Student: The target is a bacterial PPC domain-containing protein.

Target sequence: MLVKTLSDAPERSFAVVLDPGEEAVASLLTFARDYGVTAGRFTGLGAFSGVTLGFFDPDKKDYDRIEIHEQVEVVNLTGNFATQGAEARVHPHAVVSKRDGTAWGGHLLEGHVRPTLEVMVTIDPVRLQRHTDPETGLPLLNLASGGD

Starting minibinder: DKLRRLKRLYRRYAREYRRKIDELEEEGEDEELEEVFEEYFVQLNRIKSRLFELAVEQGDEELKALLRQFGKTADEEEAIQKYEELFEKYFKSQ

In silico complex, binder last:
Amino acid sequence: MLVKTLSDAPERSFAVVLDPGEEAVASLLTFARDYGVTAGRFTGLGAFSGVTLGFFDPDKKDYDRIEIHEQVEVVNLTGNFATQGAEARVHPHAVVSKRDGTAWGGHLLEGHVRPTLEVMVTIDPVRLQRHTDPETGLPLLNLASGGD
Amino acid sequence: DKLRRLKRLYRRYAREYRRKIDELEEEGEDEELEEVFEEYFVQLNRIKSRLFELAVEQGDEELKALLRQFGKTADEEEAIQKYEELFEKYFKSQ
């Protein structure tokens, strides 16, 4: 288990509201770039007119895609912000539900907002770094002090 | 005023971090130098954040566009240099 302190000082909090037609992953990345986010976390609620979820298959070292081409409720959006090199990175997961209440979850690859997505963001005054893991090819968090 | 405070904050950080970098380079302390670059990068991003917030509050589309001129770059040192160039130019013009 590896542990890193993110803040001993006041963090900053934001309400980020996305408009109809915006794509959620790209918009959160734009927010991170605009607001200089080097570490953060978020949760959100809302709805998508269409969504693509991913399931990482460790045998394939790739995502199986679940494409949902209909209006869904965003029951949960959760994730974090970090960096890789100087670039901002966003790692989002979501649970969405269809009209009949059946739910689907996974890594959020793409979500088109309609009519809104309300995201509560906390930014920490530290830097979290991701490094491409050679075994999986995924950009995993790499804390400065590796605990074995 | 918020802008004046940010200008002073940037110049204090730039001076302090440039001094630390010079000392560590002279001593050959590569690991400590990396930590100082990382800390500096965090502080520069915080200043960008406050400037962007100010630009939104004031409806300053020129400042927003200026702050968005940072291209996609993986190199931390290059990013720091771009921040310094941007902030020196912007704060001088204010």

Tutor: All structures and binding outcomes here come from computation, not measurement.

Student: What does F41K+R50E do to the binder?

Tutor: F41 rests against target T38, A86 and R127, and R50 against the like-charged target R12. The pair is predicted to impair binding severely. No reliable pose emerges, so the cause is uncertain, though losing the ring may contribute.

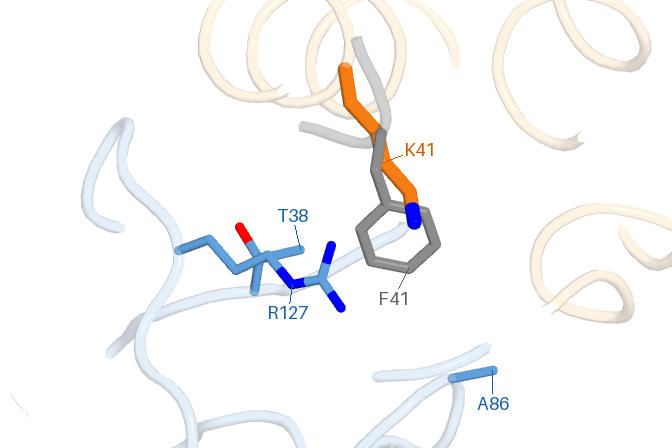
F41K near target T38, A86 and R127, with the old side chain gray, the new one orange and target residues blue. The close-ups each come from a single predicted structure, whose polar contacts are dashed; the text follows the consensus of the predictions, so the two can differ.

Student: And E38N+N45M?

Tutor: On helix 2, E38 touches target R127 and hydrogen-bonds to Q129, while N45 meets target G36 and T38. The modelled interface improves, making this the parent sequence. N38 hydrogen-bonds to R127, and M45 covers the same patch as before, perhaps more snugly. Either could be responsible.

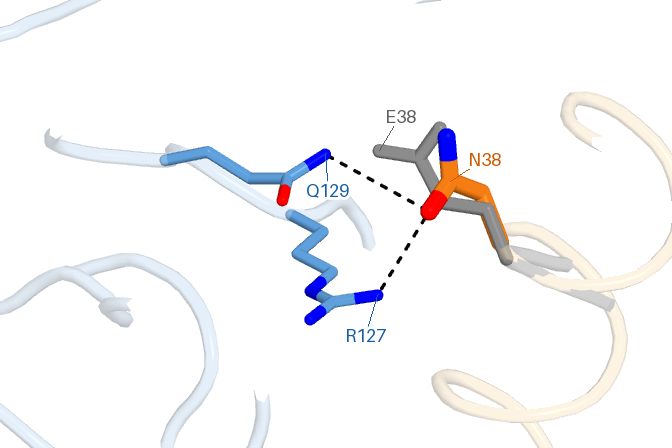
E38N with target R127 and Q129.

Student: What about M45A+A74E?

Tutor: M45 lies on target G36 and T38; loop residue A74 grazes target G85 and A86. The variant is predicted to be neutral and is not kept. A45 retains only G36, and E74 meets the like-charged target E87. A new contact from binder E76 to G85 may compensate.

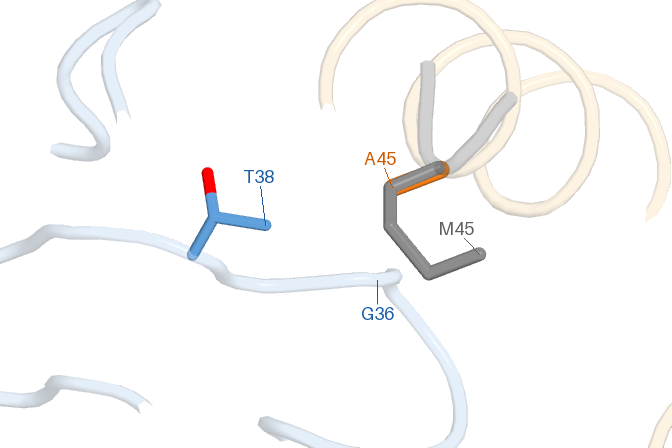
M45A with target G36 and T38.

Student: E35D+F41Y?

Tutor: Binder E35 has no lasting contact, whereas F41 touches target T38, A86 and R127. The calculation shows no clear preference, so the parent sequence stays. D35 remains unengaged, and Y41 loses A86 but holds T38 and R127, suggesting that another aromatic ring serves.

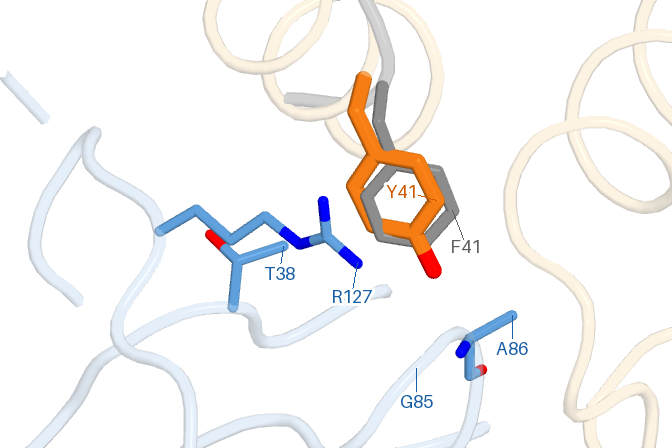
F41Y with target T38, G85, A86 and R127.

Student: How does M45V+K72I fare?

Tutor: M45 covers target G36 and T38, and loop residue K72 touches target E87 near the like-charged R33. The modelled interface deteriorates sharply. V45 keeps both partners, but I72 only brushes E87. Losing lysine beside that acid may hurt, as may placing β-branched valine in a helix.

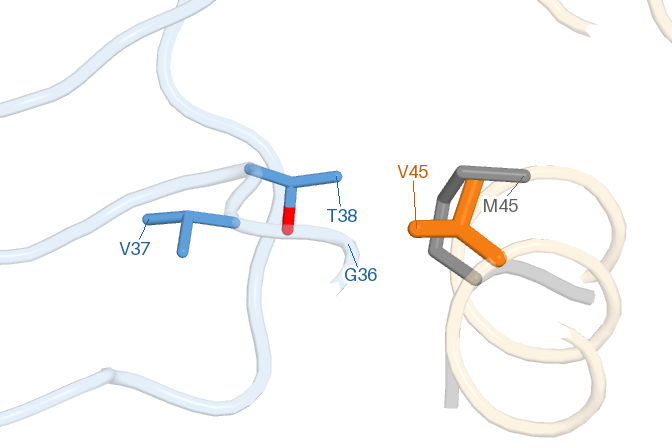
M45V with target G36, V37 and T38.

Student: And E34L+T73Y?

Tutor: Binder E34 skims target G146 and G147, while T73 has a backbone hydrogen bond with target E87. This is predicted to be deleterious. L34 grazes target S145, and Y73 bonds to A86 instead, backbone to backbone. The bulky ring may reposition the loop.

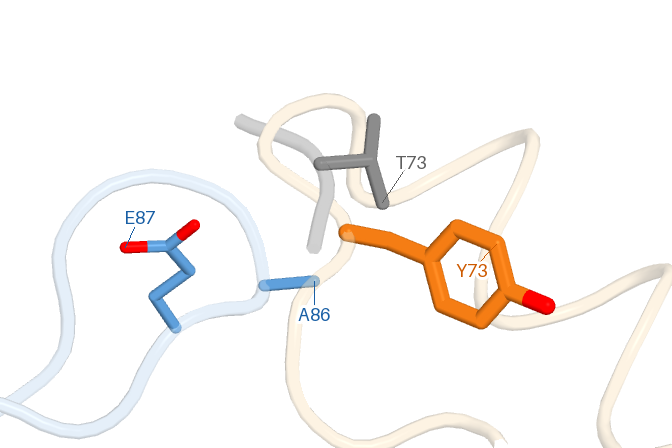
T73Y with target A86 and E87.

Student: What happens with K48R+V56T?

Tutor: K48 hydrogen-bonds to the backbone of target R33, and V56 lightly touches target Y35. The calculation strongly disfavors the variant. Both interactions persist, so the contacts leave the loss unexplained.

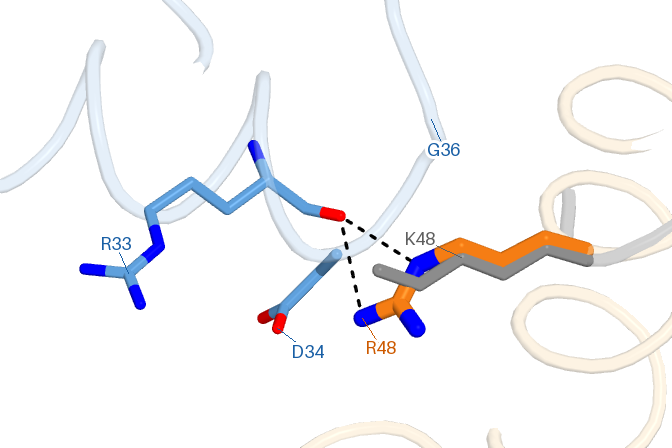
K48R with target R33, D34 and G36.

Student: N38D+A74T?

Tutor: N38 hydrogen-bonds to target R127, and A74 grazes target G85 and A86. Predicted binding is essentially unchanged, and neither replacement is kept. D38 forms a salt bridge with R127; T74 makes a backbone hydrogen bond with A86 and touches target E87. Such exposed interactions may gain little over those with water.

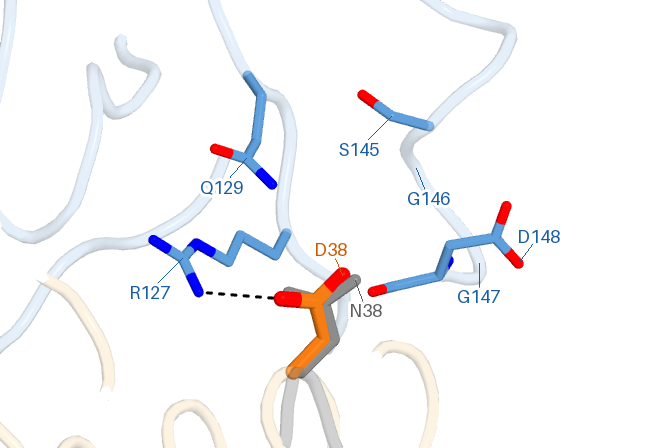
N38D with target R127, Q129 and the tail from S145 to D148.

Student: What about F41R+K72I?

Tutor: F41 sits against target T38, A86 and R127, and K72 against target E87, near R33. The pair is predicted to be highly deleterious. The pose shifts, with I72 on target T83, A86 and A88, and R41 near the like-charged R127. Repulsion there could also explain the F41K variant, but K72I has likewise accompanied a large loss before.

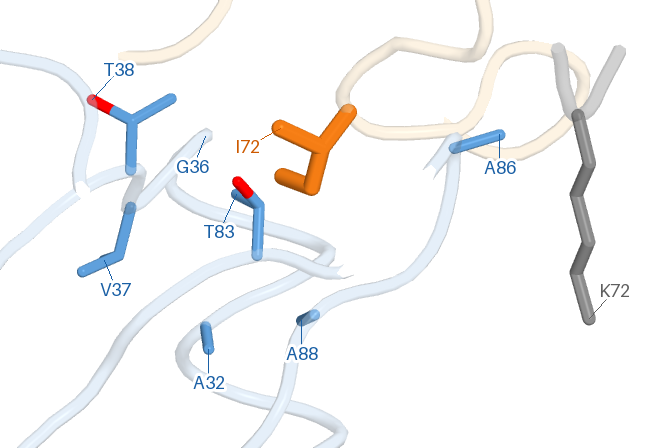
K72I with target residues including T83, A86 and A88, the old binder overlaid on the new pose.

Student: And I21K+E76A?

Tutor: I21, on helix 1, makes no sustained target contact; E76, on helix 4, forms a salt bridge with target R127. The variant is predicted to be beneficial and becomes the parent sequence. K21 stays clear, and A76 skims target G85, A86 and R127. Binder N38 now also rests on R127, and V42 on target T38. A smaller residue 76 may let helix 2 settle, though K21 could act indirectly.

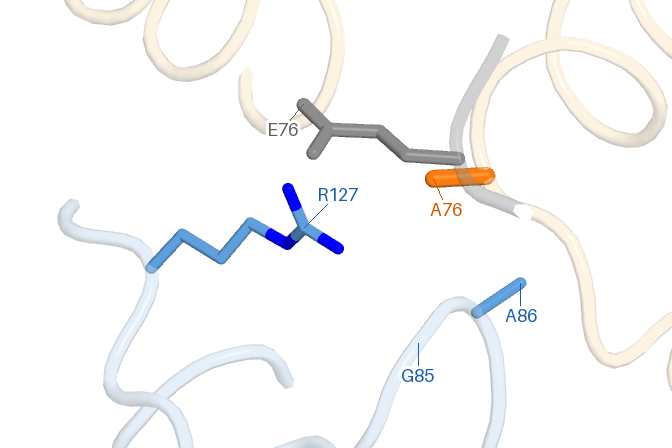
E76A with target G85, A86 and R127.

Student: How about L24A+S49G?

Tutor: L24 has no regular target partner. S49 lies against target Y35 and hydrogen-bonds to its backbone and to target R12. The pair is predicted to improve binding, giving a new parent sequence. A24 remains unengaged, G49 only brushes target D34, Y35 and G36, and N38 loses its added contact with R127. Glycine might allow a closer approach, but the contacts do not explain the gain.

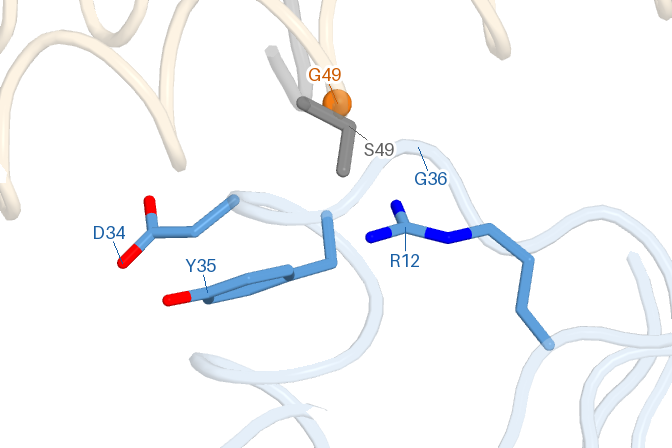
S49G with target R12, D34, Y35 and G36.

Student: T73A+A79L?

Tutor: T73 lightly touches target A86 and E87, and A79 grazes A86. The calculation disfavors this variant. A73 still skims A86, while L79 loses contact. Binder A74 gains A86 and a backbone hydrogen bond to target R127, but F41 loses A86 and V42 loses target T38. The loop may engage at helix 2's expense.

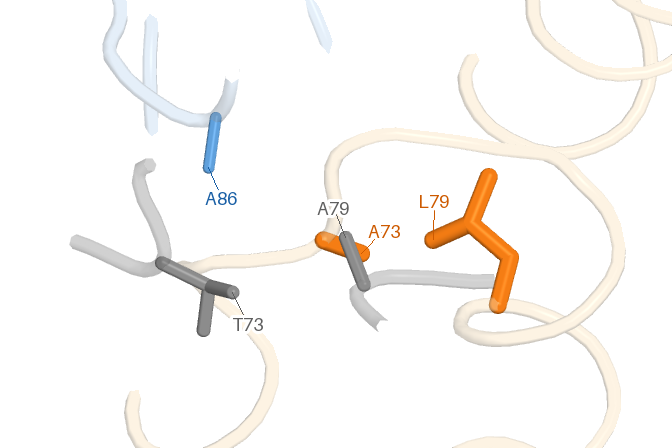
T73A+A79L with target A86, the old binder overlaid on the new pose.

Student: What does E31A+L54I do?

Tutor: E31 just reaches target G147, and L54 has no stable target contact. The predicted effect is neutral, so the parent sequence stands. Neither new residue engages the target, although binder E34 picks up target S145. These positions seem peripheral.

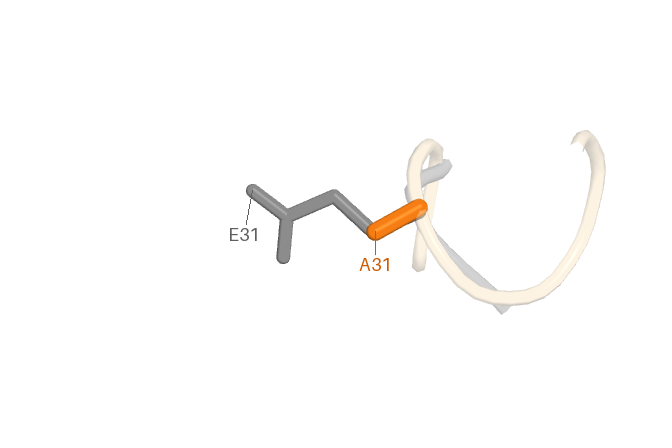
E31A, with no target residue near enough to draw.

Student: And E34K+G71W?

Tutor: Binder E34 rests on target G146, while loop residue G71 has no consistent partner. The modelled interface holds level, and the variant is set aside. K34 loses contact and W71 lies against target R33. The changes may cancel, or both matter little.

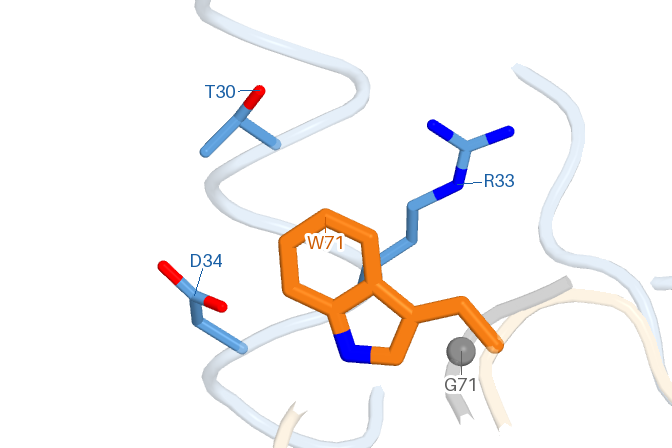
G71W with target T30, R33 and D34.

Student: F41Y+F52H?

Tutor: F41 contacts target T38, A86 and R127; F52 covers target D34 and Y35. This is predicted to be neutral, leaving the parent sequence in place. Y41 again gives up only A86, and H52 keeps both partners. Flat rings appear acceptable at both sites, even polar ones.

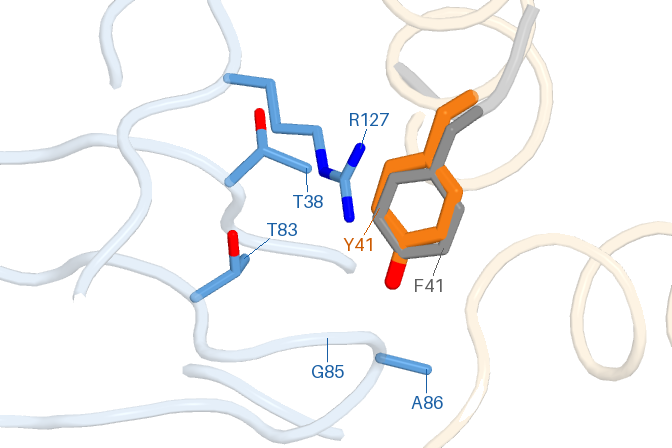
F41Y with target T38, T83, G85, A86 and R127.

Student: What about E35N+F52L?

Tutor: Binder E35 now touches target G147, and F52 lies on target D34 and Y35. The modelled interface deteriorates greatly. N35 loses contact, while L52 keeps the same neighbors. Since variants with E35D and F52H were tolerated, the missing ring is the likelier cause, although it is not isolated.

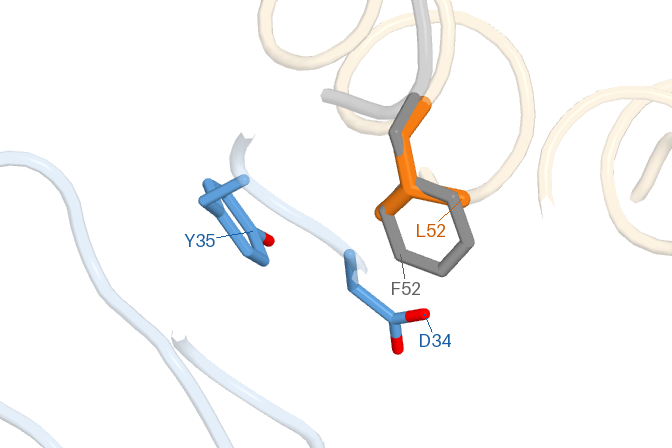
F52L with target D34 and Y35.

Student: Which design is best overall?

Tutor: The one carrying I21K+L24A+E38N+N45M+S49G+E76A, which has a confidently modelled interface and is predicted to bind far better than the start.

Final sequence: DKLRRLKRLYRRYAREYRRKKDEAEEEGEDEELEEVFNEYFVQLMRIKGRLFELAVEQGDEELKALLRQFGKTADAEEAIQKYEELFEKYFKSQ

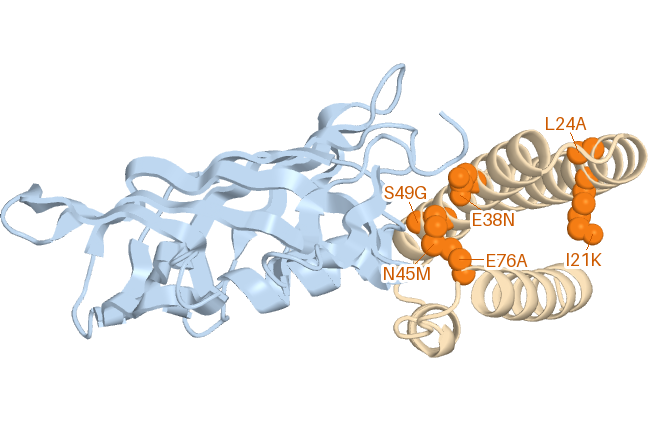
The final complex, with the target pale blue, the binder pale orange and side chains differing from the start as orange spheres.

Student: What does this target want from a binder?

Tutor: The predictions favor an interface carried by helix 2, with rings at 41, against target T38 and R127, and at 52, against target D34 and Y35. Between them, V42 touches target T38, V126 and R127, and M45 covers G36 and T38, though alanine seems tolerated there. Asparagine or aspartate at 38 suits R127. Small residues at 49 and 76 accompany predicted gains, even at the cost of polar bonds.

The best model also retains salt bridges from binder R50, E53 and R68 to target D8, R12 and D34, respectively. K48 hydrogen-bonds to the backbone of target R33, and A74 to that of A86.

The predictions argue against positive charge at 41, leucine at 52, isoleucine at 72, the K48R+V56T pair and replacing T73 with tyrosine or alanine. Valine at 45 and leucine at 79 are also suspect. Because all replacements came in pairs, these single-position lessons remain inferences.